The target is an anti-sigma factor antagonist from an Acidobacteriota bacterium.

Target sequence: MATVPVSSMKIEVRHERDVTVVVPVGSLVIGTPEQTMNDGITRLLGEGHSRLVVDLAEVKKIDSSGIETLLVACQRAREKGGDVRLARVAPRFQTLLEIAQLTDVLKIYPDVETAVKEFMLYTPQP

Starting antibody Fv, numbered sequentially along each chain: VH: QVQLKESGPGLVAPSQSLSITCTVSGFSLPNYKDNWIRQPPGKGLEWLGMIGHYGLISYNSALKSRLSITKDNSKSQVFLKMNSLQTDDTARYYCAREPSFYDDEILVIYWGQGTLVTVSA VL: DIQMTQTTSSLSASLGDRVTISCRASHDLMIRFNWYQQKPDGTLKLLIYYKSNLHSGVPSRFSGSGSGTDYSLTISNLEQEDVATYFCQQYSLFRETFGGGTKLEIK

In silico complex, binder last:
Amino acid sequence: MATVPVSSMKIEVRHERDVTVVVPVGSLVIGTPEQTMNDGITRLLGEGHSRLVVDLAEVKKIDSSGIETLLVACQRAREKGGDVRLARVAPRFQTLLEIAQLTDVLKIYPDVETAVKEFMLYTPQP
Amino acid sequence: QVQLKESGPGLVAPSQSLSITCTVSGFSLPNYKDNWIRQPPGKGLEWLGMIGHYGLISYNSALKSRLSITKDNSKSQVFLKMNSLQTDDTARYYCAREPSFYDDEILVIYWGQGTLVTVSA
Amino acid sequence: DIQMTQTTSSLSASLGDRVTISCRASHDLMIRFNWYQQKPDGTLKLLIYYKSNLHSGVPSRFSGSGSGTDYSLTISNLEQEDVATYFCQQYSLFRETFGGGTKLEIK
């Protein structure tokens, strides 16, 4: 009888002014990993961090449950006047998002610096 | 075992709304997506939409303006509402549940038996 | 949306024949591609998943193949119980599309 493998994932968080960079490390897949992602994003939004960059460079696998956490996070961030943006997305994952017509919803950037800079350009601080 | 049961009105007048409930039992995976599919008599299958675990919803683009999919996880129920029914909305309506992840070696999808909805004056 | 085309809507064959049913997708994708059998009573059964994998309990006379945009379901040694309508299906994350179906009959 097969058992569901226990996948591990952790989330590293840092703040660059009013942009929060979220770095999932491991596999963003069904079970505890996707729940950890959803809970982490929910906590950040509740603390008033609504401008989020998710850096996917350390994500080895992502399934539709993981992608749902990103889409729902994006919806909730936009309700608070922010956004969720993706950085360093593997080409295969970017192709899947394009096929599903989700790249208009989830904005993709080549690196974290570009994604953070785009937040500054669209939201005047002073 | 896993069972999906659709419950709907049977007969509906044109211009009215359709409401169908899908009740799922025997399913134990922690994350899943629920789909609605219909089949007009003598015709093919048409995907209507889906609702994900965290409430993400996707609709067939041609029908989006008339559809509403919701759910109640505490009752293991998924709901389809369709507005402005016409006679060509007569079909057998199915719910189907699948896990959010796919094992590369095995795919499991559970279908209900479907419920017939006839739109007639 | 991705379109799935089964250009043959109806097909007649004899017992023992080898039958091939075709399906074409509008996009060349890393899509998950399935075949379903619908018996005359309306019962749906998954036959082939992920292009070529036989679902549990499906006879080995069924096989799936294809790549890119072109996919086929082959039934070798056709039997009476294979009278059904066959649908191709794909999905890309949160959206699905079915082909129009191919009705298989024994002449």

However plausible they seem, the structures and binding effects described here are predictions, not measurements.

Trial 1 makes VH Asn31Tyr, and predicted affinity is lower. In CDR-H1, the asparagine rests against target Ile30 and hydrogen-bonds to target Glu34. Tyrosine keeps the first contact but loses the hydrogen bond, and the backbone of VH Gly55 also lets go of target Glu68. These polar losses probably explain the decline. The starting design remains the current lead.

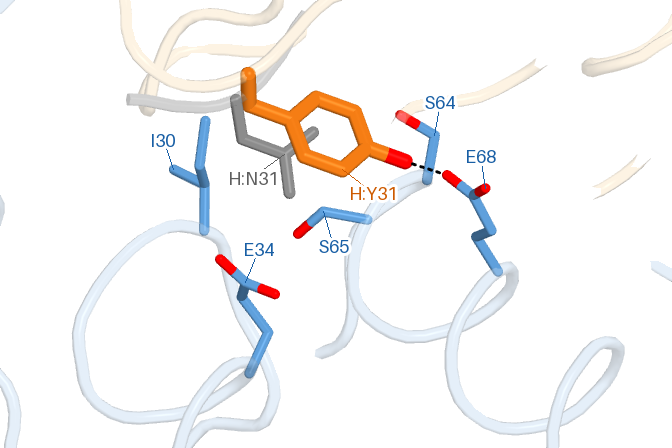
VH Asn31Tyr, with the old side chain in gray, the new one in orange, and target Ile30, Glu34 and Glu68 in blue. In every panel, a dashed line is a polar contact in that particular model; a bond that most other predictions lack is treated as absent in the text.

In trial 2, VH Ser100Arg is predicted to be strongly deleterious. Both residues touch target Ser65 from CDR-H3, and arginine adds salt bridges to target Glu34 and Glu68. However, the pose shifts: although VH Tyr54 gains target Val72, VH Asn31 loses both its contacts and VH Gly55 its backbone hydrogen bond. Accommodating the long side chain seems to cost more than the complementary charges repay.

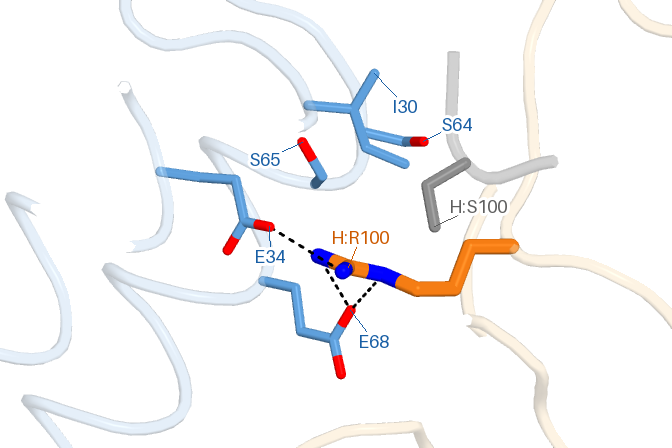
VH Ser100Arg near target Glu34, Ser65 and Glu68.

Trial 3, VL Leu29His/Phe94Asp, gives much lower predicted affinity. The CDR-L1 leucine touches target Ile99, while the CDR-L3 phenylalanine lies against target Ser64, Ile67, Glu68, Leu71 and Leu102. The variant cannot be placed reliably, so its contacts are unknown. Aspartate looks ill suited to a hydrophobic patch bordered by a glutamate, but either mutation could contribute.

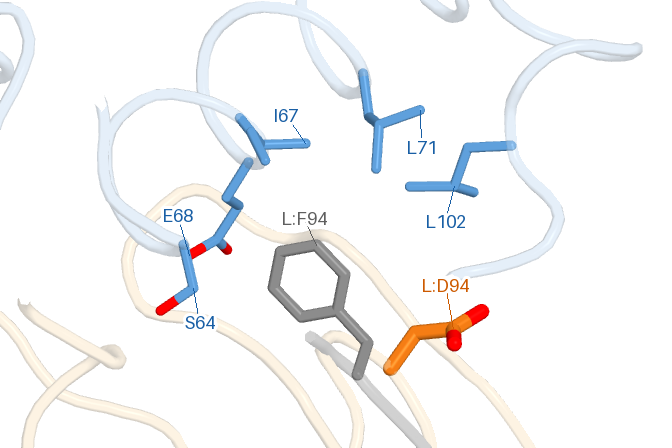
VL Phe94Asp with target Ile67, Glu68, Leu71 and Leu102.

Trial 4 pairs VH Lys33Leu with VL Phe94Ile, and predicted affinity is again far lower. The CDR-H1 lysine only grazes target Ser64 in the current lead, and no dependable structure emerges for the variant. Isoleucine preserves hydrophobicity at VL 94 but trades a flat ring for a branched chain. That may spoil the fit, though its effect cannot be separated from losing the lysine.

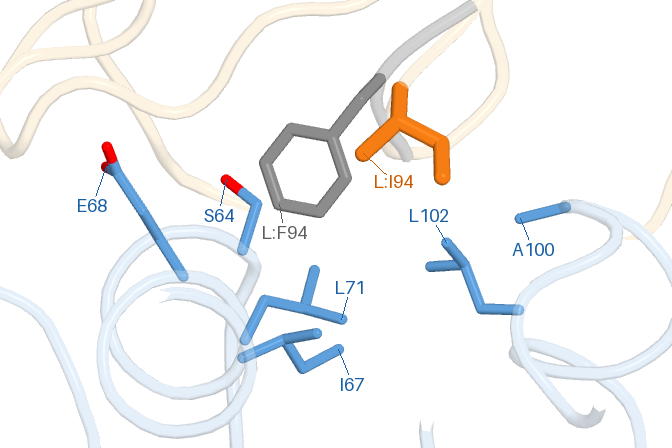
VL Phe94Ile, overlaid on the earlier design's pose, with target Ile67, Glu68 and Leu71.

In trial 5, VH Phe101Asp is predicted to be beneficial. The CDR-H3 phenylalanine leans on target Ile30, whereas aspartate hydrogen-bonds to both the side chain and the backbone of target Ser64. That serine lies at the start of a helix, where exposed backbone amides often welcome a carboxylate. These bonds may offset the repulsion from target Asp63, which the new residue also touches. This variant becomes the current lead.

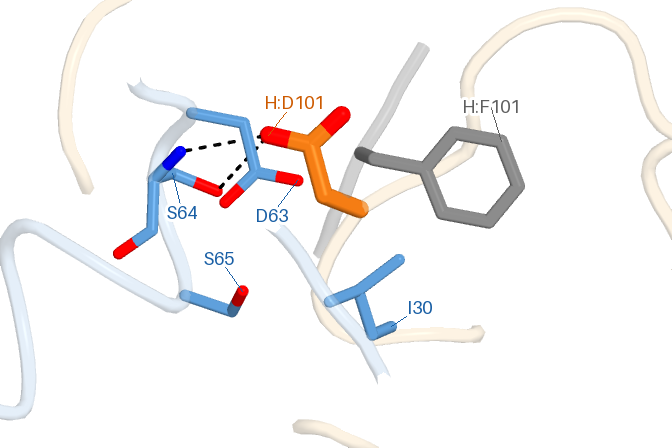
VH Phe101Asp beside target Ile30, Asp63 and Ser64.

Trial 6 introduces VH Tyr54Asp, and predicted affinity is much lower. This CDR-H2 tyrosine spans target Glu34, Asn38, Glu68 and Thr69, hydrogen-bonding to the first glutamate through its side chain and to the second through its backbone. The variant's binding geometry is uncertain, but the likely problem is twofold: a broad ring disappears, and a negative charge arrives between two acidic residues.

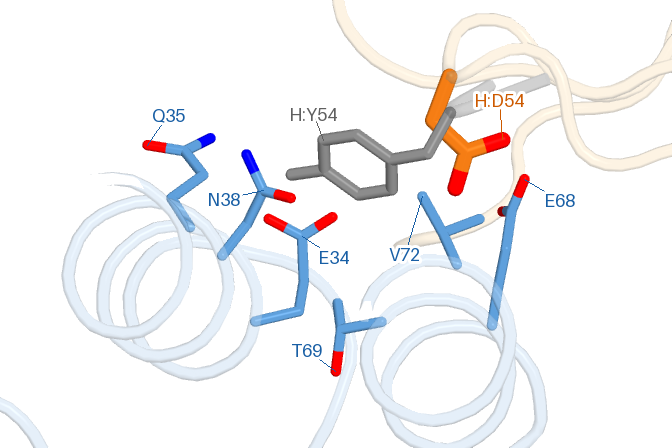
VH Tyr54Asp, overlaid on the earlier design's pose, with target Glu34, Asn38, Glu68 and Thr69.

Trial 7, VH Asp101Ser, is predicted to be neutral. Serine gives up the hydrogen bonds to target Ser64, but replaces the repulsion from target Asp63 with a hydrogen bond and touches target Ile30. Together with trial 5, this suggests that the site favors a small polar residue, charged or not. The current lead keeps aspartate.

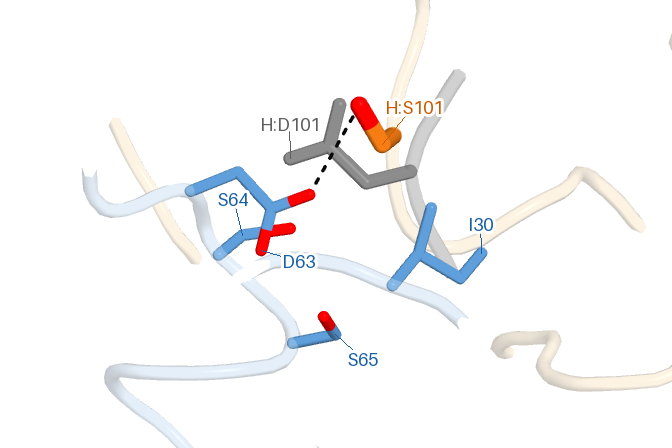
VH Asp101Ser with target Ile30, Asp63 and Ser64.

With VL Tyr91Gln/Leu93Glu in trial 8, predicted affinity is far lower. In CDR-L3, the tyrosine just brushes target Ser64, and glutamine finds no stable partner. The leucine sits against target Ile67, Leu96 and Ala100, whereas glutamate touches target Ser64, Ile67 and Ala100. CDR-H3 contacts change too, with VH Ser100 losing a backbone hydrogen bond to target Ser64. Placing a charge against nonpolar residues is plausibly costly, although neither mutation is tested alone.

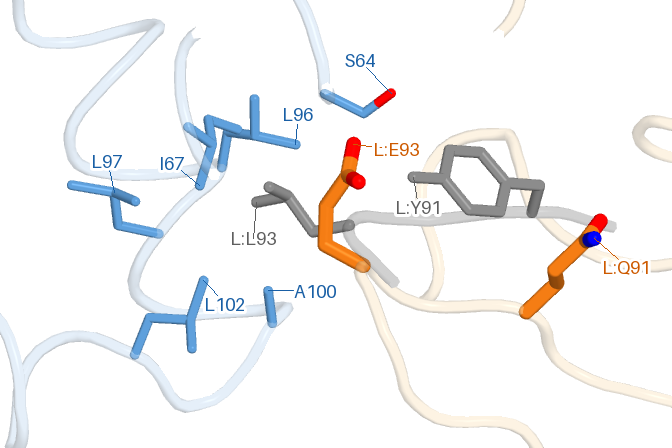
VL Tyr91Gln/Leu93Glu near target Ser64, Ile67, Leu96 and Ala100.

Trial 9 makes VH Asn31Pro/Gly52Asn, which is predicted to be strongly deleterious. In the current lead, VH Asn31 engages target Ile30 and Glu34, while VH Gly52 in CDR-H2 scarcely reaches target Glu68. The variant yields no trustworthy pose. Proline cannot reproduce the asparagine's side-chain hydrogen bond, and both mutations restrict backbone freedom, so either could distort its loop.

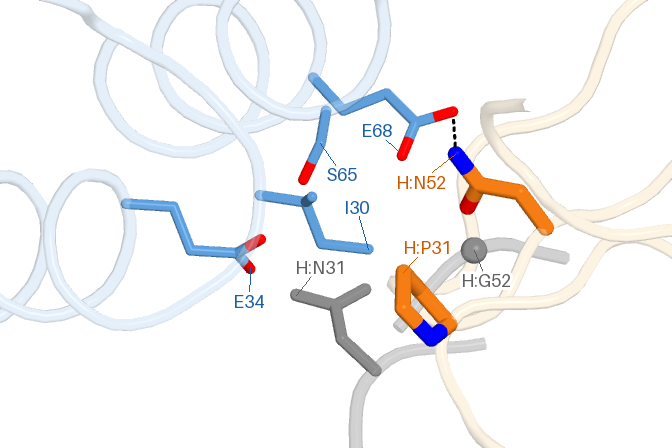
VH Asn31Pro/Gly52Asn with target Ile30, Glu34 and Glu68.

For VH Gly55His in trial 10, predicted affinity is much lower. The glycine belongs to a run of CDR-H2 residues whose backbone hydrogen-bonds to target Glu68. Glycine readily adopts turn conformations that strain other residues, so histidine may disturb this arrangement, though there is no reliable model of the variant to show it.

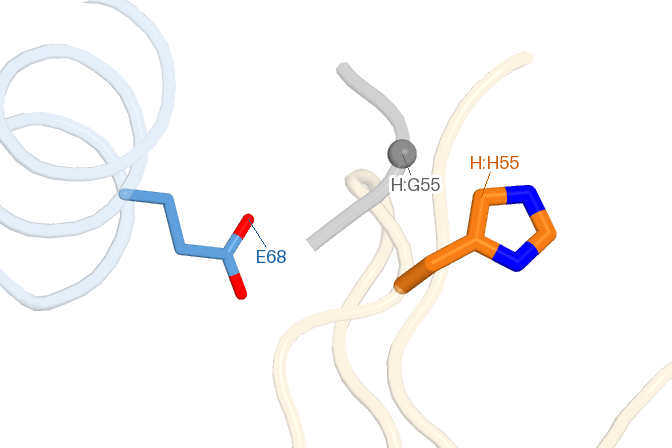
VH Gly55His beside target Glu68.

Trial 11, VL Phe94Val, is predicted to be highly deleterious. The ring covers target Ser64, Ile67, Glu68 and Leu71 in the current lead, and the variant has no well-defined placement. Unlike trials 3 and 4, this one isolates the position. Hydrophobicity alone appears insufficient, probably because valine lacks the ring's reach and surface.

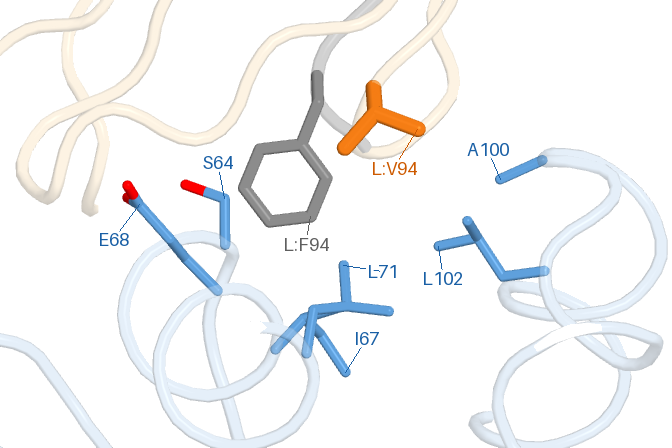
VL Phe94Val with target Ser64, Ile67, Glu68 and Leu71.

Trial 12 makes VH Asn31Tyr/Leu56Tyr, and predicted affinity is higher. VH Tyr31 keeps the contact with target Ile30, adds target Ser65 and Glu68, and hydrogen-bonds to that glutamate instead of target Glu34. In CDR-H2, VH Tyr56 preserves the leucine's contacts with target Glu68 and Leu71, including the backbone hydrogen bond. The pose shifts, so that VH Lys33 hydrogen-bonds to target Ser64, VH Pro30 meets target Val4, and VH Asp101 escapes the like charge of target Asp63.

Recall that VH Asn31Tyr alone is predicted to be deleterious in the starting design. Here it accompanies both VH Tyr56 and VH Asp101, so its effect may depend on context, and neither new mutation can take sole credit. Both are carried forward in the current lead.

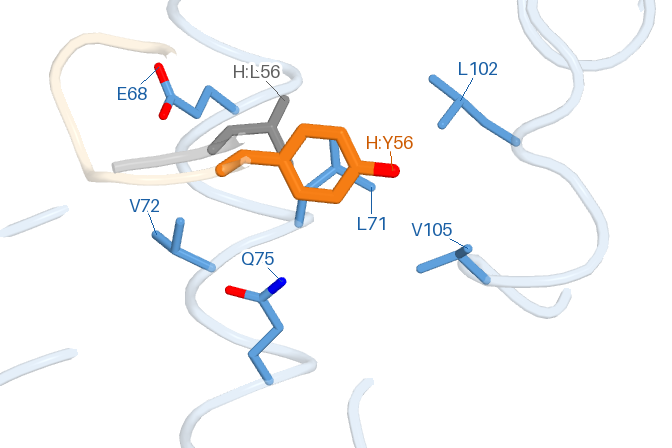
VH Leu56Tyr near target Glu68, Leu71, Val72 and Gln75.

In trial 13, VH Ile106Phe leaves predicted affinity about the same. Neither residue makes a lasting target contact from this CDR-H3 position. Elsewhere, the changes include loss of a salt bridge between VH Asp104 and target Lys61, suggesting that this pair is dispensable. The mutation is not kept.

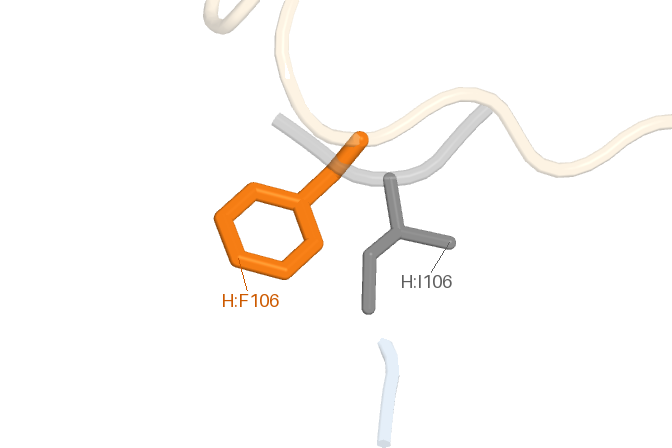
VH Ile106Phe, with no target residue near enough to be drawn.

Trial 14, VH Ser100Ala, is predicted to be neutral. Serine hydrogen-bonds to the side chains of target Asp63 and Ser64 and to the backbone of target Ser64 and Ser65. Alanine simply nestles against target Ile30, Asp63 and Ser65. New packing, including VH Tyr56 against target Gln75, may compensate for the missing bonds. Set beside the arginine of trial 2, this suggests that small size matters more than the hydroxyl. The current lead retains serine.

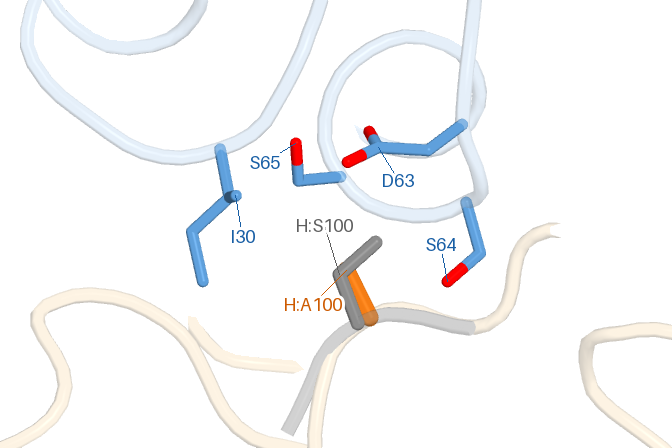
VH Ser100Ala with target Ile30, Asp63, Ser64 and Ser65.

Trial 15 introduces VH Pro30Thr, and predicted affinity is essentially unchanged. The CDR-H1 proline contacts target Val4, while threonine only skims target Ile30, Gly31 and Gln35. VH Asp101 loses a hydrogen bond to target Ser64, and VH Asp104 again loses its salt bridge. The contacts do not explain why these losses are tolerated. Proline stays.

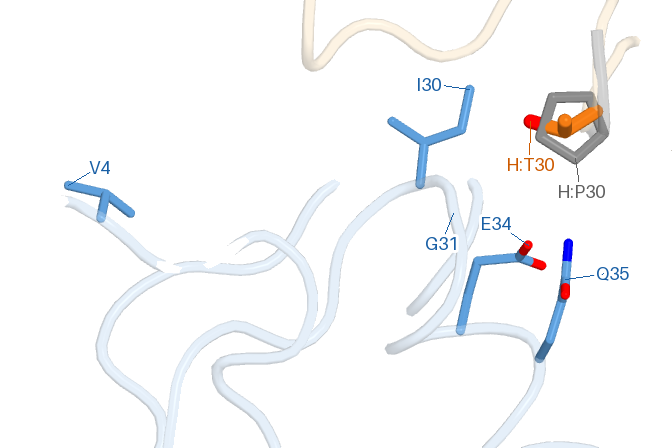
VH Pro30Thr near target Val4, Ile30, Gly31 and Gln35.

The best design overall is that of trial 12, which carries VH Asn31Tyr/Leu56Tyr/Phe101Asp and an unchanged VL. Its predicted affinity is far higher than that of the starting design, and its interface is modelled with confidence.

Final sequence: VH: QVQLKESGPGLVAPSQSLSITCTVSGFSLPYYKDNWIRQPPGKGLEWLGMIGHYGYISYNSALKSRLSITKDNSKSQVFLKMNSLQTDDTARYYCAREPSDYDDEILVIYWGQGTLVTVSA VL: DIQMTQTTSSLSASLGDRVTISCRASHDLMIRFNWYQQKPDGTLKLLIYYKSNLHSGVPSRFSGSGSGTDYSLTISNLEQEDVATYFCQQYSLFRETFGGGTKLEIK

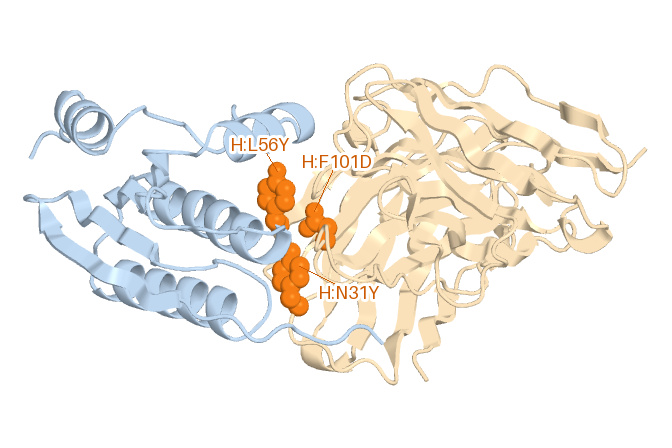
The whole final complex, with the target in pale blue, the binder in pale orange, and side chains that differ from the start as orange spheres.

The predictions favor a binder built around the target helix that carries Ser64, Glu68 and Leu71. The backbone of VH residues 53 to 56 holds target Glu68, with glycine preferred at VH 55 and tyrosine at VH 54 bridging to target Glu34. Tyrosines at VH 31 and 56 are favored as a pair in the presence of VH Asp101. Near target Asp63 and Ser64, small side chains do best: serine or alanine at VH 100, and aspartate or serine at VH 101. The nonpolar surface formed by target Ile67, Leu71, Leu96 and Ala100 calls for the large ring of VL Phe94 and probably a hydrophobic residue such as leucine at VL 93.

The predictions argue against arginine at VH 100, aspartate at VH 54, a bulky replacement for VH Gly55 and a small branched residue at VL 94. Acidic residues at VL 93 and 94 also look unfavorable, though that evidence comes only from paired mutations. On this target, modelled affinity appears to depend more on side chains that fit their sites than on added salt bridges.